# Nanobody variants against a Rieske domain-containing protein

The target is a Rieske domain-containing protein from Thermodesulfobacterium. Its site spans a helix, neighbouring strands and their loops, placing a hydrophobic patch beside acidic side chains. All structures and outcomes described here are computed, and none is measured experimentally.

Target sequence: MDKKRRNFLRLFSLGVLGFLTYGAFKNLTSLSSPPPKKVIVLFEEIEKAKDILFKENFIVMKTGSNFKVFSRKCPHLGCLLNYSPEEALIVCPCHQSKFNLSGKFLSGPAKKDLTTYNYRLNSQGLEVEVF

Starting nanobody (VHH) sequence: QLQLVESGGGLVQAGGSMRLSCAASGTIFILSMGWHRQAPGKQRELVAKIWGKRPTYDDSVKGRFTISRDNTKNTVYLQMNSLKVEDTAVYYCAAVVPDGQLHEYWGQGTQVTVSS

Predicted starting complex, target first:
Amino acid sequence: MDKKRRNFLRLFSLGVLGFLTYGAFKNLTSLSSPPPKKVIVLFEEIEKAKDILFKENFIVMKTGSNFKVFSRKCPHLGCLLNYSPEEALIVCPCHQSKFNLSGKFLSGPAKKDLTTYNYRLNSQGLEVEVF
Amino acid sequence: QLQLVESGGGLVQAGGSMRLSCAASGTIFILSMGWHRQAPGKQRELVAKIWGKRPTYDDSVKGRFTISRDNTKNTVYLQMNSLKVEDTAVYYCAAVVPDGQLHEYWGQGTQVTVSS
């Protein structure tokens, strides 16, 4: 076997392997979402809000002994959701999508349930993952 | 592990009063504490619970029972007034602890017997 041809095949194979590993690495990193930001919500804040707490980007709801955290962004176009005490509903002010207090879609253009956020509990409160 | 120790049960005449206590061992933070009861042949039911300073009562005991909590001692109390024969049950202390998730702990129970 010619020495030049063998060296070419070795260099070509290393180049292909490097390209494939780089591409695989780049694909894995591009599939990863940015890490969520963590926001602490104190138990005292939830109690003072009578179990329905609106933060800038999310809603914390205590149901019995459990917690749910909803994105405050309307699934339609991302308007910030508000609470309607008269209707006991979560309402989008932009196009009047409505959701119950379990985060279920009721009416309007959003046509899907509210997104939930993950959280962990500690002795101070909820550590909410916001993305 | 959290240990809950109930005290204060026993025999009382109808119309009487009784105070239950439940102390939690250790210094672990407890999110909420409460009392459940189970009468013979019945399922365990909530009597009262307290979250922060806010109590919640079953309708059958409102106005007669008062729950209170001393967070510095991790102790919950149930003051039971105007007791009825129907209040006869084993009373269980419960505590909810946040540690990653919510964990629920139970005491051994204390018998309350209301005689006519």

Numbering runs sequentially along each chain, without an antibody scheme. At the start, all three binding loops converge on target Phe43, through Phe29 and Leu31 in CDR1, Trp51 in CDR2 and Pro98 in CDR3. Binder Leu31, Trp51 and Leu102 contact target Phe67, while binder Pro98 and Leu102 lie against target Leu121.

Every substitution is in the nanobody. Each design is built from, and compared with, the best so far, called the working design.

## The strand contacts and flanking loops

With p.Gly100Gln, the design ranks worse. Binder Gly100 makes a main-chain hydrogen bond to the backbone of target Leu121, whereas the glutamine variant cannot be placed reliably. Glycine may allow a loop conformation that is difficult for residues with side chains.

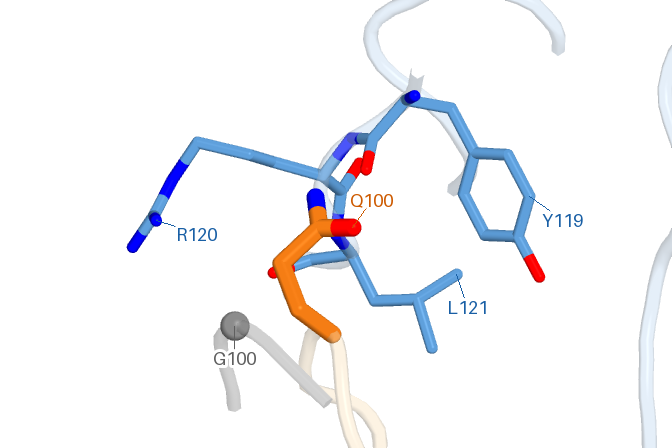
Binder p.Gly100Gln overlaid on the earlier pose, with the old residue gray, the new one orange and target Tyr119, Arg120 and Leu121 blue. Each close-up shows one of several predicted models, with close polar atoms joined by dashes; the text follows the consensus of the predictions, so the two can differ.

Combining p.Leu31Val, p.Arg54Lys and p.Leu102Asn also scores below the start. Both binder leucines normally contact target Phe67, and binder Arg54 forms a salt bridge with target Asp51. No dependable pose emerges. Shortening one leucine and making the other polar could reduce hydrophobic coverage, but the effects cannot be separated.

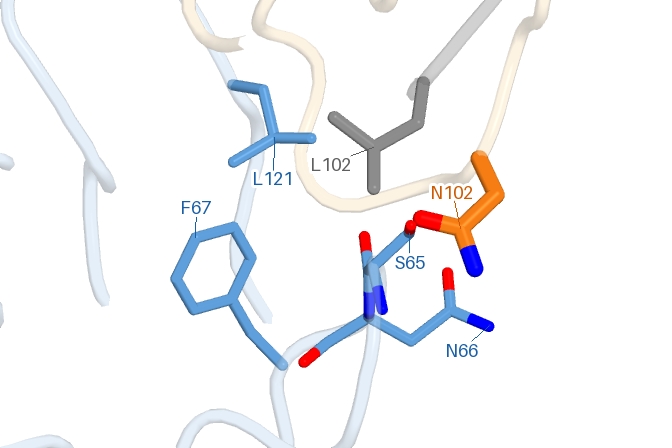
The p.Leu102Asn substitution on the earlier pose, beside target Ser65, Asn66, Phe67 and Leu121.

A design carrying p.Leu31Ile, p.Lys49Phe and p.Leu102Ile comes out behind in the prediction. The isoleucines preserve hydrophobicity but branch closer to the backbone, and a ring replaces a lysine that only grazes target Gly64 and Ser65. With the variant's placement uncertain, contacts cannot identify the cause.

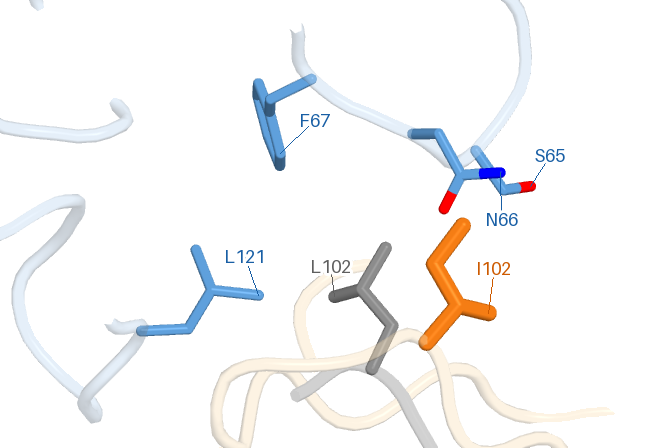
An overlay of p.Leu102Ile near target Ser65, Asn66, Phe67 and Leu121.

The set p.Leu31Tyr, p.Arg54Gln and p.Gly100Leu ranks worse too. It enlarges a side chain facing target Phe43 and Phe67, removes the charge paired with target Asp51 and again replaces the CDR3 glycine. Any of these might contribute, and the new contacts are unresolved.

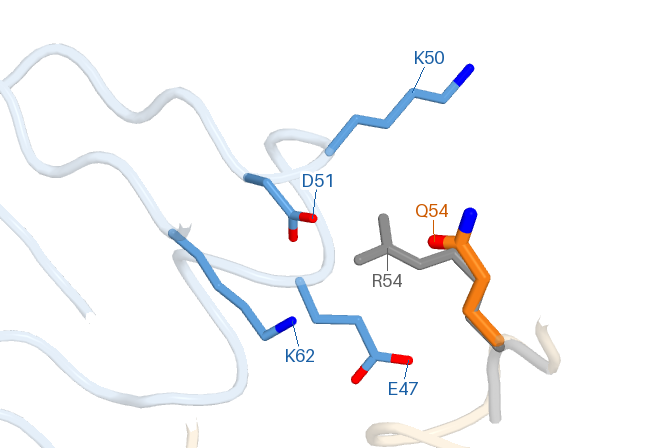
An overlay of p.Arg54Gln among target Glu47, Lys50, Asp51 and Lys62.

## CDR2 and the target helix

With p.Gly52Leu, the modelled interface improves greatly, and this becomes the working design. The glycine hardly reaches target Glu47, but leucine rests against target Phe43, Glu44 and Glu47. It probably fills open space along the helix, where the aromatic ring and the glutamates' methylene groups all offer nonpolar surface.

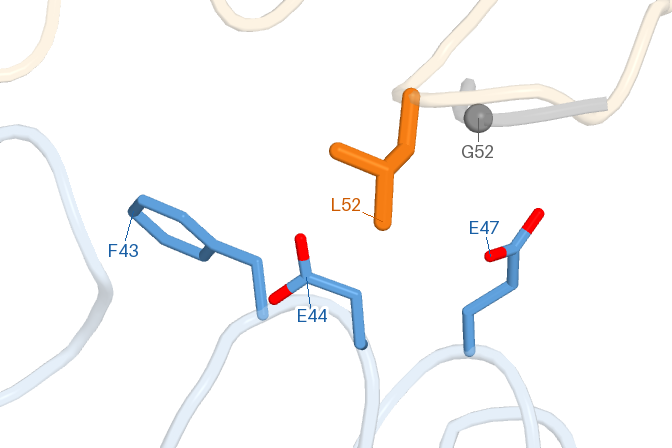
Binder p.Gly52Leu beside target Phe43, Glu44 and Glu47.

On that background, p.Arg54Tyr ranks far worse. Arginine pairs with target Asp51, though near the like charge of target Lys62. Tyrosine instead hydrogen-bonds to target Glu44 and lies against Glu47, while binder Leu52 loses its packing there. The ring may compete with the leucine for the same stretch of helix.

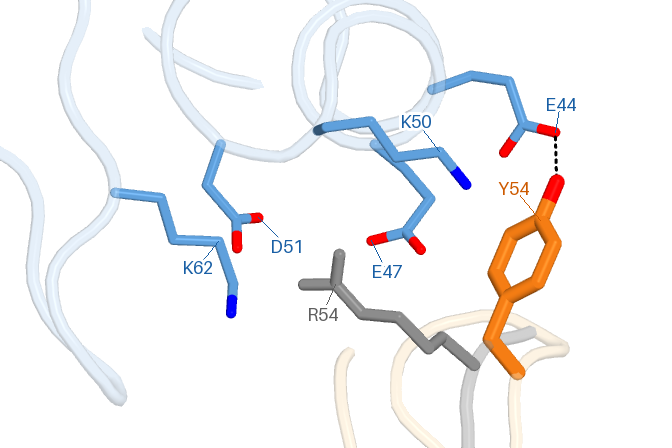
Binder p.Arg54Tyr with target Glu44, Glu47, Lys50, Asp51 and Lys62.

Next door, p.Lys53Tyr scores far below the working design. Tyrosine keeps the backbone hydrogen bond to target Glu47, adds a hydrogen bond to Glu44 and packs against both. Its binder neighbours also gain backbone bonds to that Glu47, but binder Leu52 loses its packing against target Phe43 and Glu47. The added polar contacts apparently cannot compensate, perhaps because water already satisfies exposed glutamates well.

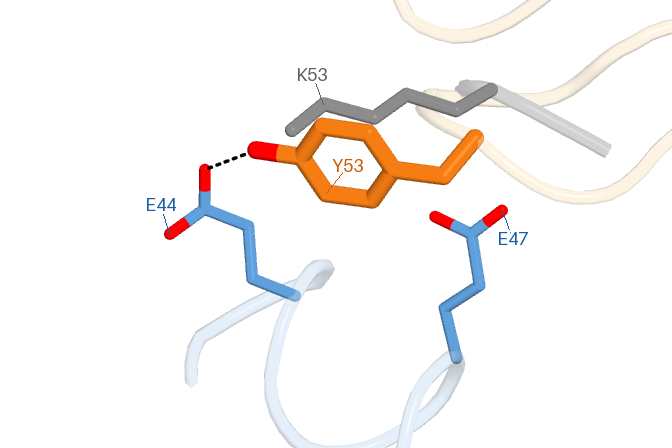
Binder p.Lys53Tyr next to target Glu44 and Glu47.

## The helix and the serine loop

Together, p.Ser32Ile, p.Arg54Thr and p.Leu102Ile come out ahead in the prediction, and all three join Leu52 in the working design. Binder Thr54 gives up the salt bridge, avoids the like charge of target Lys62 and engages target Glu47 through packing and both backbone and side-chain hydrogen bonds. Binder Ile32 reaches target Ser65, where serine had no steady partner, and binder Ile102 adds target Asn66 to the leucine's current contacts, Ser65 and Leu121. Binder Leu31 and Val96 also gain contact with target Phe67 and Ser65, respectively. This comparison alone cannot divide the credit.

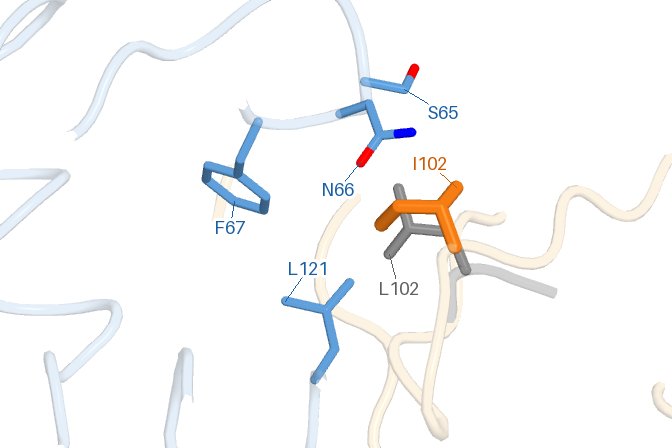
Binder p.Leu102Ile alongside target Ser65, Asn66, Phe67 and Leu121.

The modelled interface deteriorates sharply with p.Leu52Met, p.Gly100Arg and p.Glu104Gln. Methionine retains the leucine's helix contacts and adds a backbone bond to target Glu47, and arginine preserves the main-chain bond to target Leu121. Glutamine loses only a marginal contact with target Ser65. However, binder Trp51 no longer packs against target Phe43, a plausible cost that cannot be assigned to one substitution.

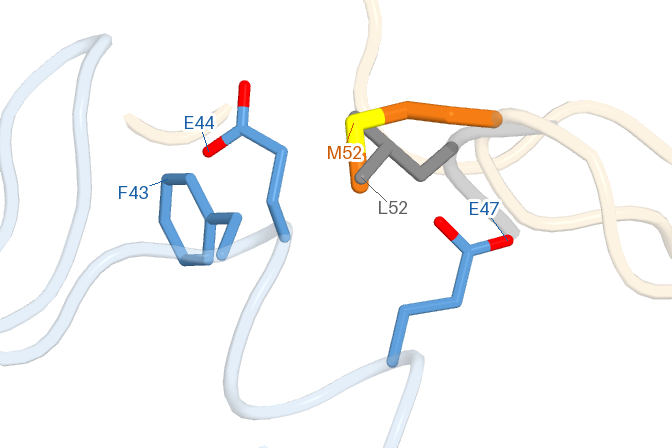
Binder p.Leu52Met facing target Phe43, Glu44 and Glu47.

## Around the central phenylalanine

The design with p.Trp51Leu, p.Leu52Arg and p.Pro98Phe is predicted to bind far worse. All three original residues touch target Phe43, and the tryptophan also reaches target Ile46, Glu47, Lys62 and Phe67. No reliable arrangement is found, perhaps because size and charge change so much around one aromatic ring.

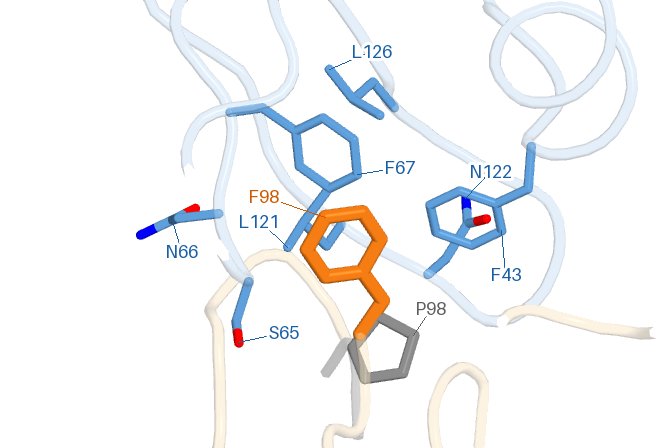
An overlay of p.Pro98Phe among target residues including Phe43, Phe67, Leu121 and Asn122.

By itself, p.Pro98Val ranks far worse. Valine meets the same target residues as proline: Phe43, Leu121 and Asn122. Yet binder Gly100 loses its backbone bond to target Leu121, and binder Leu31 and Ile102 lose target Phe67 and Ser65, respectively. Proline's constrained backbone probably holds CDR3 in a shape that supports these other contacts.

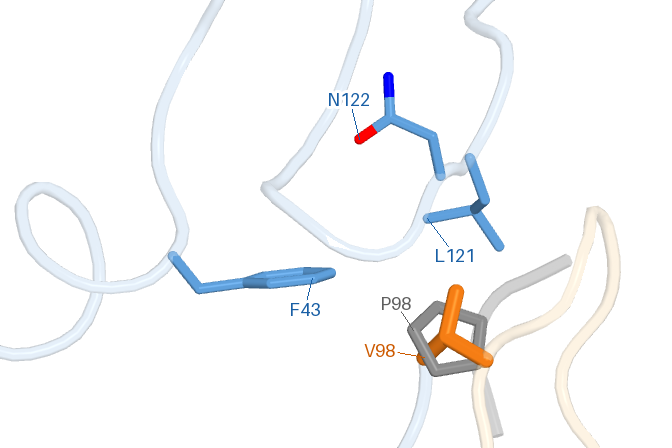
Binder p.Pro98Val against target Phe43, Leu121 and Asn122.

Introducing p.Leu52Phe, p.Lys53Met and p.Gly100Ala leaves the design far behind in the prediction. The original residues supply helix packing and backbone bonds to target Glu47 and Leu121, while the variant has no trustworthy pose. A rigid ring might fit the helix poorly, or even a methyl group might disturb the glycine's turn.

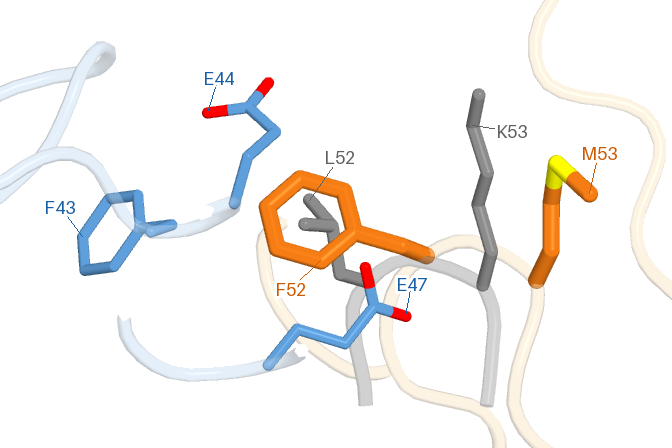
An overlay of p.Leu52Phe and p.Lys53Met near target Phe43, Glu44 and Glu47.

## The rim and the aromatic patch

With p.Ile28Leu, p.Ile32Ser and p.Ile102Leu, the ranking is essentially unchanged, and the working design stays. Binder position 28 has no steady contact either way. Binder positions 32, 96 and 102 lose target Ser65, and Leu102 trades target Asn66 for Phe67, which binder Leu31 releases. Binder Lys49 also approaches the like charge of target Lys62. Since two earlier substitutions revert at little apparent cost, Thr54 may account for much of their shared gain, although the change at position 28 prevents a clean test.

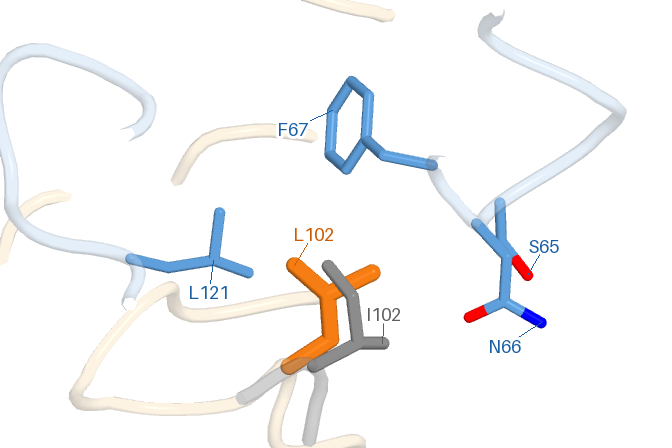
Binder p.Ile102Leu beside target Ser65, Asn66, Phe67 and Leu121.

The combination p.Trp51Ala, p.Thr54Asn and p.Ile102Gln scores far below the working design. It removes the broad indole surface, alters a hydrogen-bonding partner of target Glu47 and puts a polar group where isoleucine meets target Leu121. Lost hydrophobic packing is a reasonable suspect, though the model is too uncertain to show new contacts.

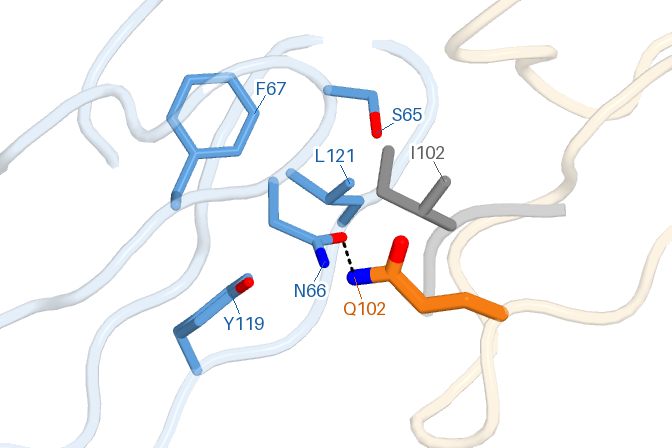
Binder p.Ile102Gln with target Ser65, Asn66, Phe67, Tyr119 and Leu121.

A design bearing p.Ile32Leu, p.Pro98Ala and p.Ile102Leu likewise ranks far worse. Both isoleucines contact target Ser65 and the proline sits against target Phe43, but their replacements cannot be located with confidence. Because leucine at 102 is tolerated in other designs and valine at 98 is not, suspicion falls on losing the proline.

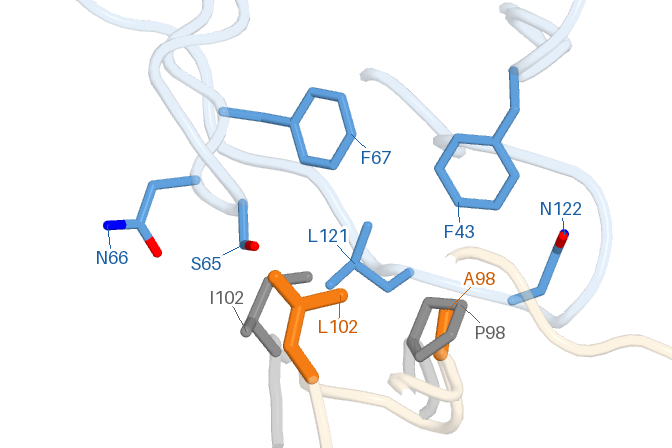
Binder p.Ile102Leu and p.Pro98Ala among target residues including Phe43, Ser65, Phe67 and Leu121.

After p.Ile32Thr, p.Thr54Arg and p.Glu104His, the modelled interface deteriorates. Binder Thr32 has no steady hold on target Ser65, which histidine, like the glutamate before it, only brushes. Arginine exchanges the threonine's bonds to target Glu47 for the Asp51 salt bridge, again near target Lys62. Binder Leu31, Leu52 and Lys53 also lose contacts with target Phe67, Glu44 and Glu47, respectively. The restored ion pair seems insufficient to offset this wider loosening.

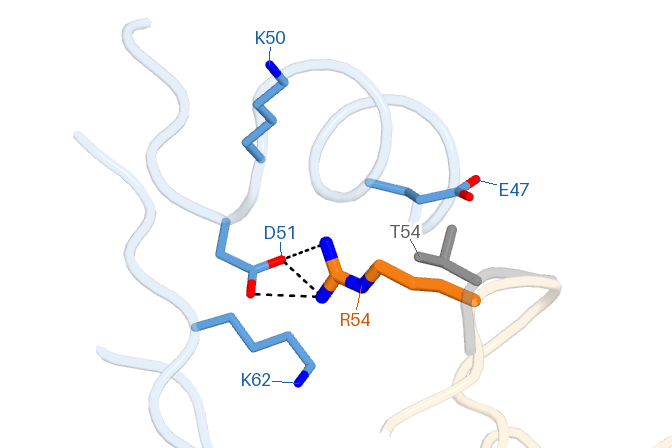
Binder p.Thr54Arg near target Glu47, Lys50, Asp51 and Lys62.

With p.Trp51Leu, p.Val96Tyr and p.Gly100Tyr, the nanobody is predicted to bind much worse. Leucine offers less surface than the tryptophan spanning target Phe43 and Phe67, and bulky rings replace small residues beside target Ser65 and Leu121. A cavity and crowding are both possible, but there is no convincing pose to distinguish them.

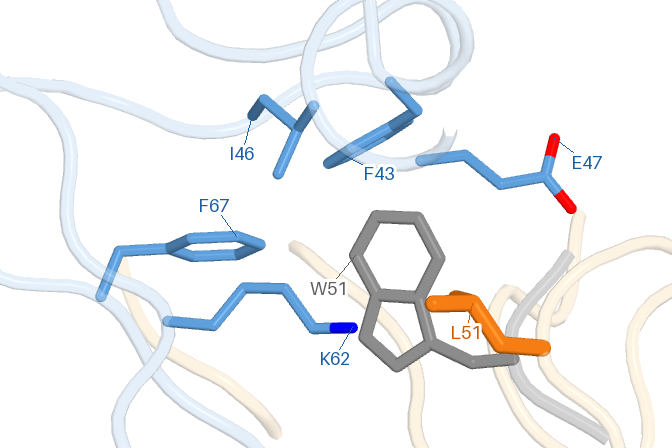
An overlay of p.Trp51Leu with target Phe43, Ile46, Glu47, Lys62 and Phe67.

The substitutions p.Lys49Leu, p.Thr54Arg and p.Asp99Pro put the design far behind in the prediction. Binder Lys49 and Asp99 only skim target Gly64 and Leu121, respectively, whereas binder Thr54 bonds to target Glu47. The variant's binding geometry is unresolved. Losing the threonine may matter, as may a second consecutive proline constraining CDR3.

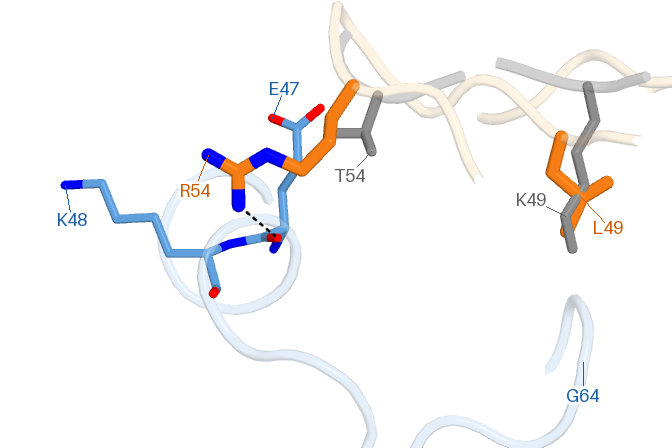
Binder p.Thr54Arg and p.Lys49Leu with target Glu47, Lys48 and Gly64.

## The whole interface

The best design overall carries p.Ser32Ile, p.Gly52Leu, p.Arg54Thr and p.Leu102Ile. It ranks far better than the start, and its interface is predicted with confidence.

Final nanobody sequence: QLQLVESGGGLVQAGGSMRLSCAASGTIFILIMGWHRQAPGKQRELVAKIWLKTPTYDDSVKGRFTISRDNTKNTVYLQMNSLKVEDTAVYYCAAVVPDGQIHEYWGQGTQVTVSS

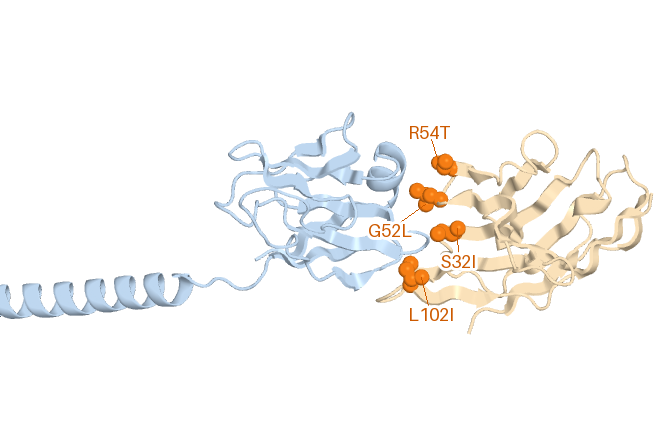
The final complex, with the target pale blue, the binder pale orange and side chains that differ from the start as orange spheres.

The predictions favor a hydrophobic enclosure of target Phe43 by binder Phe29, Leu31, Trp51, Leu52 and Pro98, extending to target Phe67 and Leu121. Single substitutions support leucine over glycine at 52, proline over valine at 98 and glycine over glutamine at 100, where the backbone bonds to target Leu121. The case for a broad aromatic at 51 and leucine at 31 rests on contacts and combined substitutions, and that for Phe29 on contacts alone.

Along the helix, they favor binder Lys53 and a small polar threonine at 54, both hydrogen-bonded to target Glu47. The rim appears more permissive, with binder positions 32 and 102 faring similarly as two isoleucines or as serine and leucine. The models argue against tyrosine at 53 or 54, shrinking Trp51, and replacing Pro98 or Gly100. Above all, they disfavor gaining peripheral hydrogen bonds at the expense of packing around target Phe43.